Refining a minibinder against a DUF7716 domain-containing protein

The starting design is a helical minibinder of 64 residues, lying with its fourth helix and one loop against an acidic face of a DUF7716 domain-containing protein from Pseudonocardiaceae. All structures and binding outcomes here come from prediction, and none has been measured.

Target sequence: MTGTDEARPWLTTWGEVLGALPSLRRSDMVCFGSGPSSPGDGCLVADSADLDEDEDVPPEAAERDWNTALLKEEIEDILGNLRQQIGDPSTELTLRAIAYFVDHDAFLTVG

Starting binder: SLAPLFEVARLLKSQNAFRLVANYARRNGRSPEDVAEEILEVIRREPDPEERKKAIMKLRRALL

Computed backbone of the complex, before any changes:
Amino acid sequence: MTGTDEARPWLTTWGEVLGALPSLRRSDMVCFGSGPSSPGDGCLVADSADLDEDEDVPPEAAERDWNTALLKEEIEDILGNLRQQIGDPSTELTLRAIAYFVDHDAFLTVG
Amino acid sequence: SLAPLFEVARLLKSQNAFRLVANYARRNGRSPEDVAEEILEVIRREPDPEERKKAIMKLRRALL
């Protein structure tokens, strides 16, 4: 199944999400506990349109103590910034850029 | 003046900020400049860094 076809919330891994990124819904967000370090690290895709105004993450993420999230569009902004610096970044470097953004509220500078 | 739109793009860290603000403004019958100014005011009202991050996330959700 592609990211568009999966029921929300979708319990998955960062490797799967990055591979399915173009097929995620525009309003999708990725929920997690801490910034990813490996493609096998778990995350949960939720539709941000389904959240109540007071919710930062859906209950399924909160149950896992996964209280951090990035919108699909935020992940695309991180990747776009990284690709301006390195034309074809590795999965490892991509995950590092995402984790850096989570930890520092800033884009990773390489080189 | 495009200055408010550039500042929104900077604060949201959004490559698509102009398009997102323009689409939101059109949906709501407002000028893009007025929407940008409102966004800046919401962000500037929140001096605490963690609360500001939450405000920015809510703004980005609303602009979708």

From the binder's loop, K13 lies against target F101 and F107 and engages target D105 through a salt bridge and a backbone hydrogen bond. The backbone of binder Q15 bonds to target D77. Along helix 4, K53 touches target D105, M57 covers target A69, L70 and L71, and R60 pairs with target E73 and D77 while resting on E74. Binder R61 lies across target S48, L51 and L71 and bonds to the backbone of E55, and binder L64 meets target S27. This design is the current lead as we begin.

The first step makes S14R and L64M, and carrying both, the binder probably binds about as well as the current lead. S14 only grazes target E73 and D77, whereas R14 pairs with target D56 and bonds to the backbone of D54. M64 gives up the contact with target S27. The binder sits in a different pose, so this looks like an alternative arrangement of similar merit. Neither edit is kept.

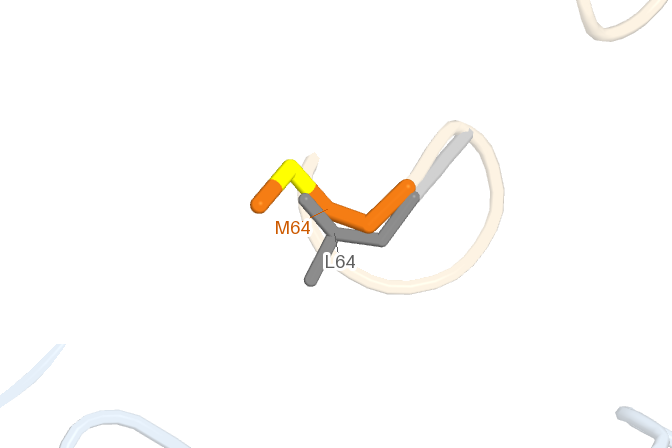
L64M, with the old binder laid onto the new pose, the old side chain gray and the new one orange; target residues are blue in these close-ups, though none is near enough to draw here. In every panel, a dashed line is a polar contact in that particular model; the text counts only contacts that most of the models share.

The R19K, L20E variant is likely to bind far less avidly than the current lead. Both original side chains, in helix 2, merely brush target E73, with L20 also near target R26. K19 finds no lasting partner, and E20 brings a carboxylate close to that of E73. Repulsion is a plausible cause, and both edits are dropped.

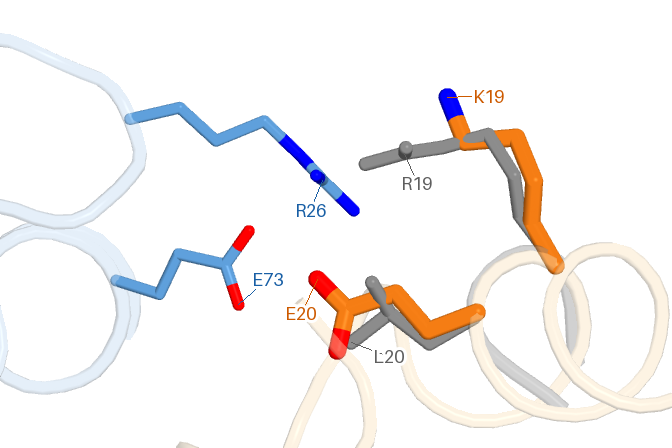
L20E and R19K, with target R26 and E73.

With S14R and R61W together, predicted affinity falls sharply. The model cannot place the binder reliably, so there are no new contacts to read. Because R14 was tolerated earlier, albeit with another partner edit and pose, suspicion falls on W61. A rigid indole may fit poorly where arginine lay across target S48, L51 and L71. The lead stands.

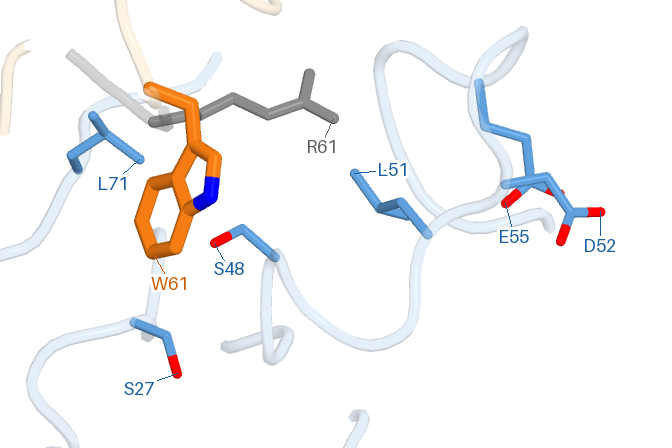
R61W, with target S27, S48, L51, D52, E55 and L71.

Next, R19Q with R60K versus the current lead: the variant is predicted to bind tighter. Q19 makes no lasting contact, and R19 had little to lose. K60 trades arginine's salt bridges to target E73 and D77 for one to E74, and lies along target L71. Meanwhile binder S14 gains a hydrogen bond to E73, perhaps because the arginine has vacated it. The visible changes center on position 60, though the edits are not separated. Both go into the new lead.

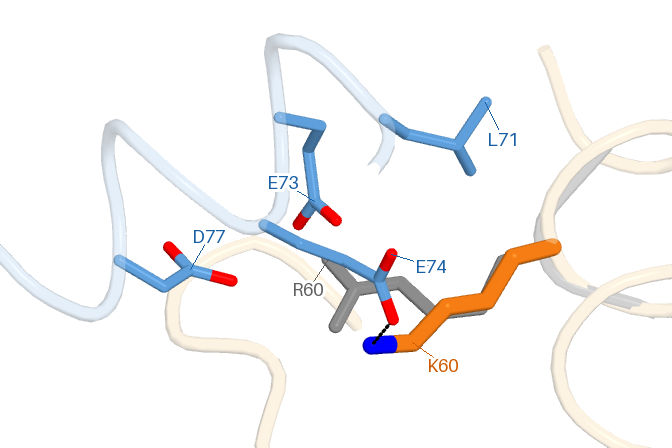
R60K, with target L71, E73, E74 and D77.

The model places K13F with E33S far below the current lead. F13 still sits against target F101, D105 and F107, but loses lysine's salt bridge and hydrogen bond to D105. Binder K53 picks up a salt bridge to that aspartate, apparently without making up the loss. Position 33, in helix 3, is clear of the target either way, so the missing amine at 13 is the likelier cause. We keep neither edit.

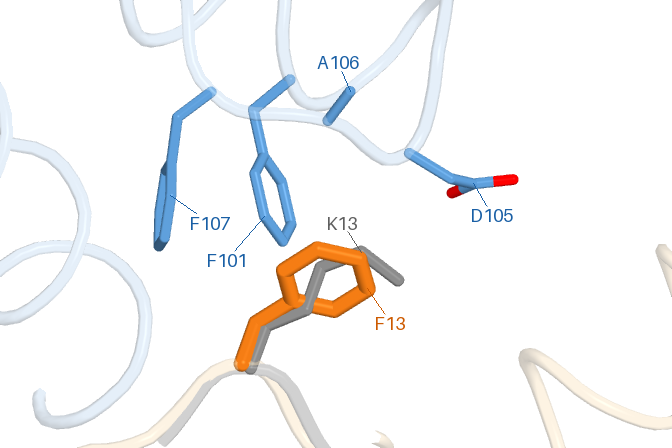
K13F, with target F101, D105, A106 and F107.

With S14G and K53E, affinity seems much lower than the current lead's, and the predicted placement is too uncertain to interpret. Glycine removes the hydroxyl that bonded to target E73 and may loosen the loop. Glutamate puts a negative charge where binder K53 touched target D105. Either could be responsible, and both are discarded.

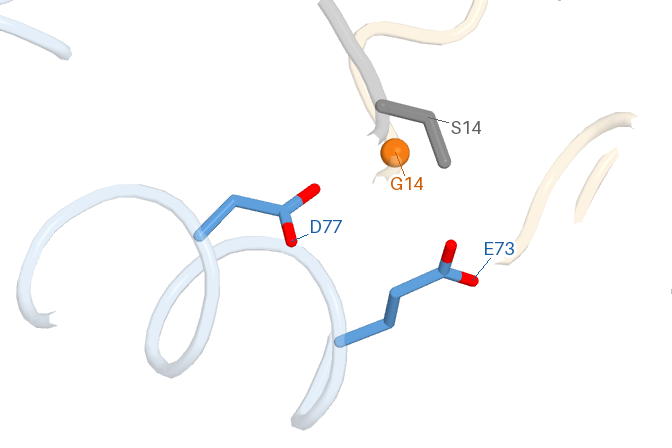
S14G, with target E73 and D77.

Carrying Q15K and R61Q, the binder is probably far weaker than the current lead. Again no dependable pose emerges. Q15 had rested on target D77, bonding through its backbone, while R61 had covered target L51 and L71. A shorter, polar glutamine may suit those leucines poorly, but the lysine could equally be at fault. The lead is unchanged.

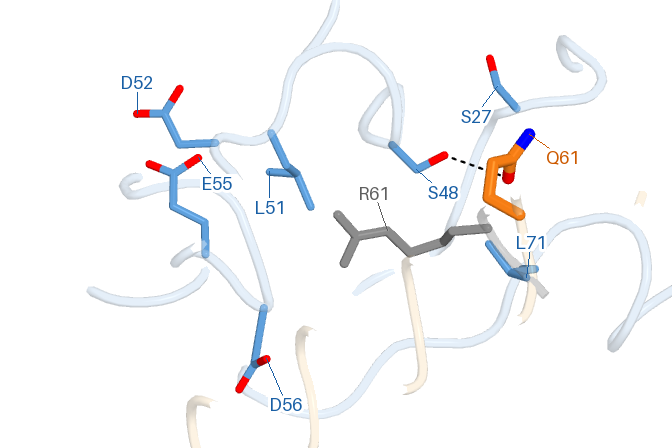
R61Q, with target S27, S48, L51, D52, E55, D56 and L71.

The Q15R, K58Y variant is expected to bind much less well than the current lead. R15 forms a salt bridge with target D77 and bonds to the backbone of E76, but the backbone bond to D77 is gone, and binder K13 comes off target F107. On helix 4, Y58 skims target E53, where lysine had loosely approached both E53 and D56. The new ion pair may come at the price of unseating the loop. Neither edit stays.

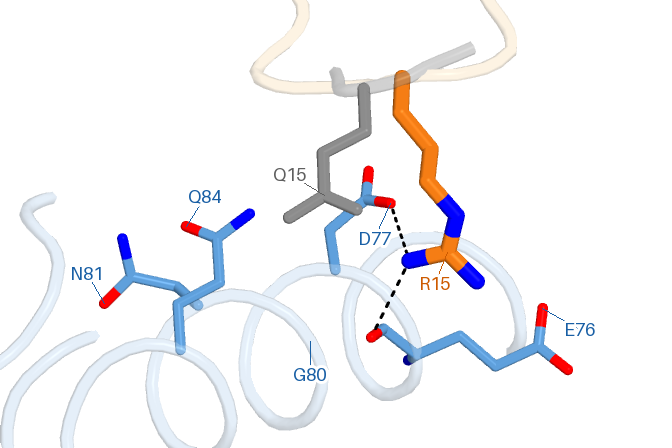
Q15R, with target E76, D77, G80, N81 and Q84.

Under K13I and M57E, computed affinity drops steeply. There is no trustworthy complex to inspect, but both changes are chemically unpromising. Isoleucine cannot replace lysine's salt bridge to target D105, and glutamate brings charge to the nonpolar patch that methionine covered at target A69, L70 and L71. Both are set aside.

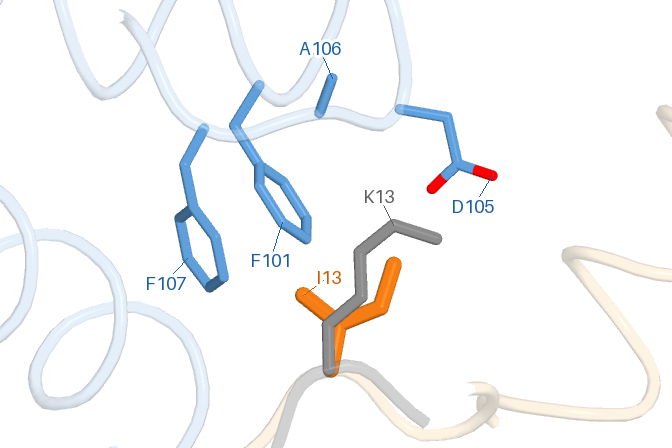
K13I, with the variant laid onto the earlier design's pose and target F101, D105, A106 and F107 drawn.

Now M57F with R61I, against the current lead: the prediction is tighter binding. F57 keeps methionine's contacts with target A69, L70 and L71 and also reaches M29. I61 stays against target S48 and L71, giving up arginine's contacts with L51 and E55. Nearby, binder K54 settles against target D56, and binder K58 bonds to the backbone of target D52 and E53. My reading is that the nonpolar pair seats helix 4 more snugly and brings these lysines within reach of the acidic loop. The credit belongs to the pair, and both edits join the lead.

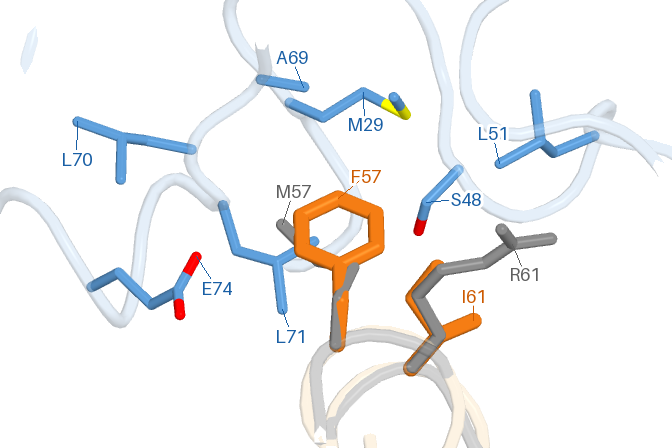
M57F and R61I, with target M29, S48, L51, A69, L70, L71 and E74.

K13S with N16R comes out far below the current lead in predicted binding. S13 touches target F101 and bonds to the backbone of D105, but loses F107 and the salt bridge. Where N16 hardly met the target, R16 pairs with target E76 and D77 and bonds to the backbone of E73. Binder S14 gains a bond to target D77, and Q15 shifts toward target N81. All this new polar contact seems not to repay the loss of K13, and the variant is dropped.

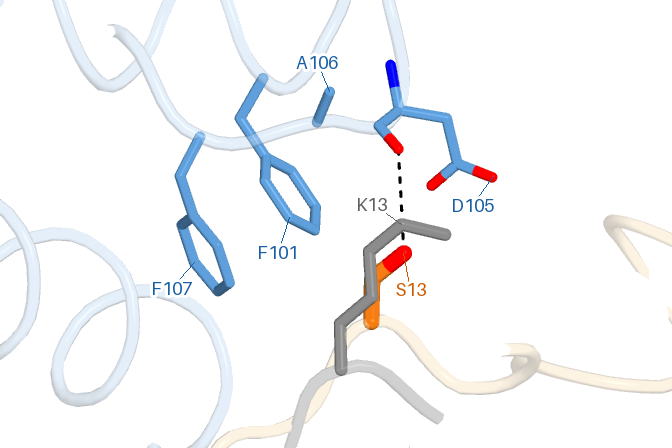
K13S, with target F101, D105, A106 and F107.

The Q15R, F57Y variant appears, in the model, to have much lower affinity than the current lead. Its position on the target is unresolved. Tyrosine adds a hydroxyl to the ring that lay against target M29, A69, L70 and L71, where it may lack room or a partner. But Q15R, beside target D77, has already featured in a large loss, so the blame cannot be assigned. The lead holds.

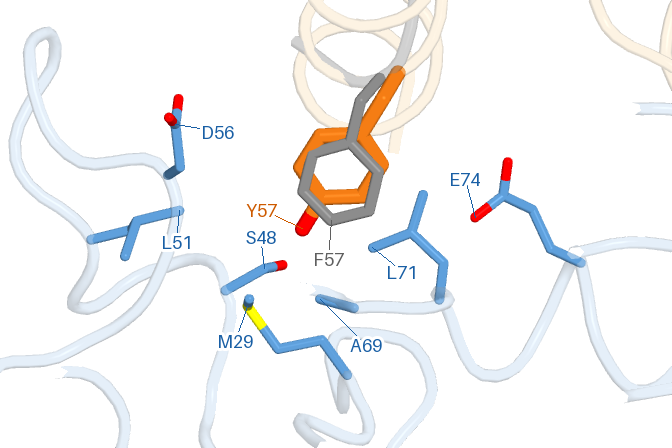
F57Y, with the variant laid onto the earlier design's pose and target M29, S48, L51, D56, A69, L71 and E74 drawn.

Carrying F57R and K58A, the binder is probably much weaker than the current lead. R57 pairs with target E74, bonds to the backbone of A69 and still touches L71, but leaves M29 and L70. A58 loses the hydrogen bonds that lysine makes in the lead to the backbone of target D52, E53 and E55. A salt bridge looks like poor compensation for the nonpolar cover and those bonds together. Neither edit is retained.

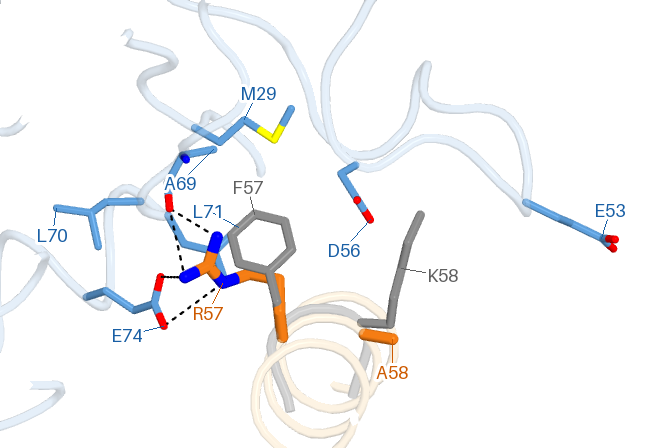
F57R and K58A, with target M29, E53, D56, A69, L70, L71 and E74.

The K13L, K53M variant is likely to bind far more weakly than the current lead. L13 preserves the contact with target F101 and F107 but leaves D105, while M53 touches D105 much as lysine did. Both positive charges beside that aspartate are now gone, which probably explains the loss. We keep both lysines.

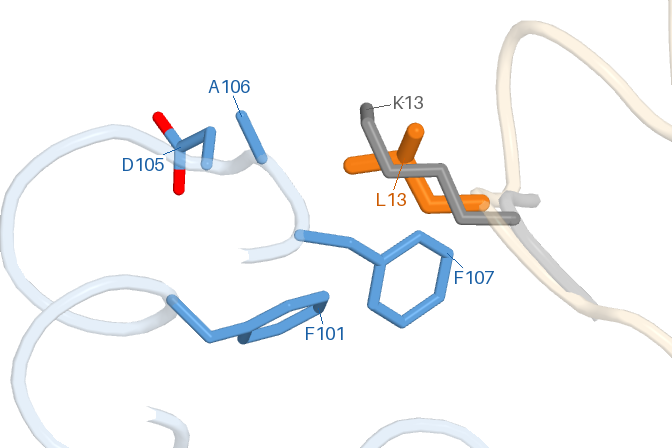
K13L, with target F101, D105, A106 and F107.

With K13R and L64D, modelled affinity decreases by a large margin. R13 keeps the salt bridge to target D105 and bonds to its backbone, but loses F101 and F107. At the binder's C-terminus, D64 forms a salt bridge with target R26 in place of leucine's backbone hydrogen bond. Charge alone may not suffice at position 13, although the aspartate could share the blame. Both edits are rejected.

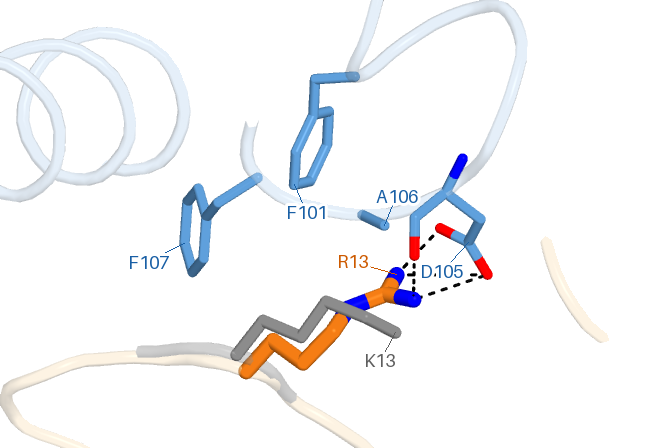
K13R, with target F101, D105, A106 and F107.

Set K53R with L63Y against the current lead, and the variant is predicted to bind far less tightly. R53 only brushes target D105, where lysine rested against it, and Y63 loses leucine's marginal contact with target R26. Binder K13 regains a bond to the backbone of D105. These small shifts do not explain so large a drop. The lead stays as it is.

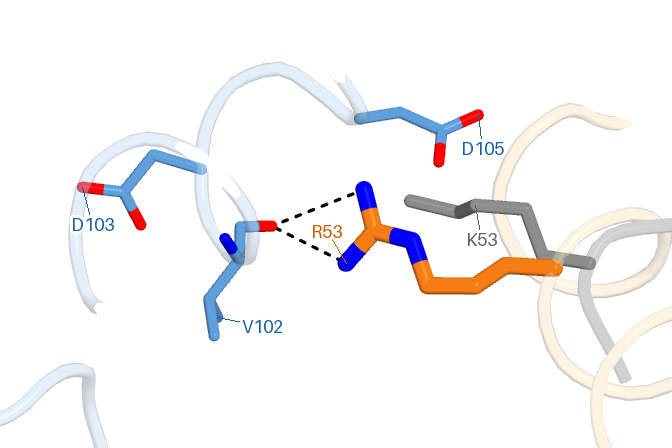
K53R, with target V102, D103 and D105.

The prediction puts K54E with F57Y far below the current lead. No reliable pose is found. Binder K54 formed a salt bridge with target D56, so glutamate would be expected to repel it. Tyrosine at 57 has now accompanied a large loss with two different partners, which casts suspicion on its hydroxyl without isolating it. Neither is carried forward.

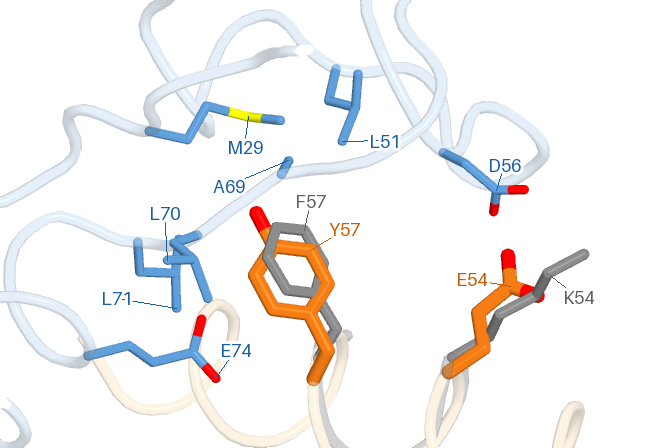
F57Y and K54E, with the variant laid onto the earlier design's pose and target M29, L51, D56, A69, L70, L71 and E74 drawn.

The best design overall carries R19Q, M57F, R60K and R61I. It is predicted to bind far better than the starting design, with a confidently modelled interface.

Final binder: SLAPLFEVARLLKSQNAFQLVANYARRNGRSPEDVAEEILEVIRREPDPEERKKAIFKLKIALL

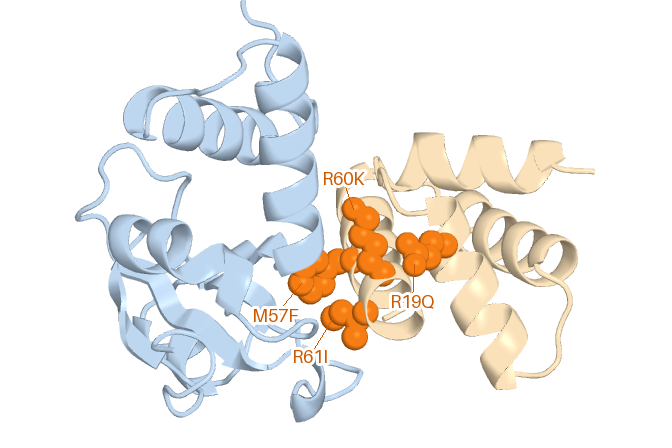
The final complex, with the target pale blue, the binder pale orange and the side chains that differ from the start as orange spheres.

The predictions favor a nonpolar center on helix 4, bordered by lysines. Binder F57 covers target M29, A69, L70 and L71, and I61 sits beside it against S48 and L71. Around them, binder K60 pairs with target E74, K54 pairs with D56, K58 bonds to the backbone of the acidic loop, and K53 rests on D105. In the binder's loop, lysine appears to suit position 13 because its aliphatic stem lies against target F101 and F107 while its amine reaches D105, a combination no replacement is seen to reproduce. Binder S14 bonds to target E73, the backbone of Q15 to D77, and that of L64 to R26.

Since edits came in pairs, the cautions are inferences. The predictions argue against replacing K13, putting charge or a hydroxyl at 57, using tryptophan or glutamine at 61, lengthening Q15 into a basic residue, or placing glutamate at 20, 53 or 54, near the target's carboxylates. Even on this acidic surface, they give no reward for a new salt bridge that comes at the expense of the existing fit.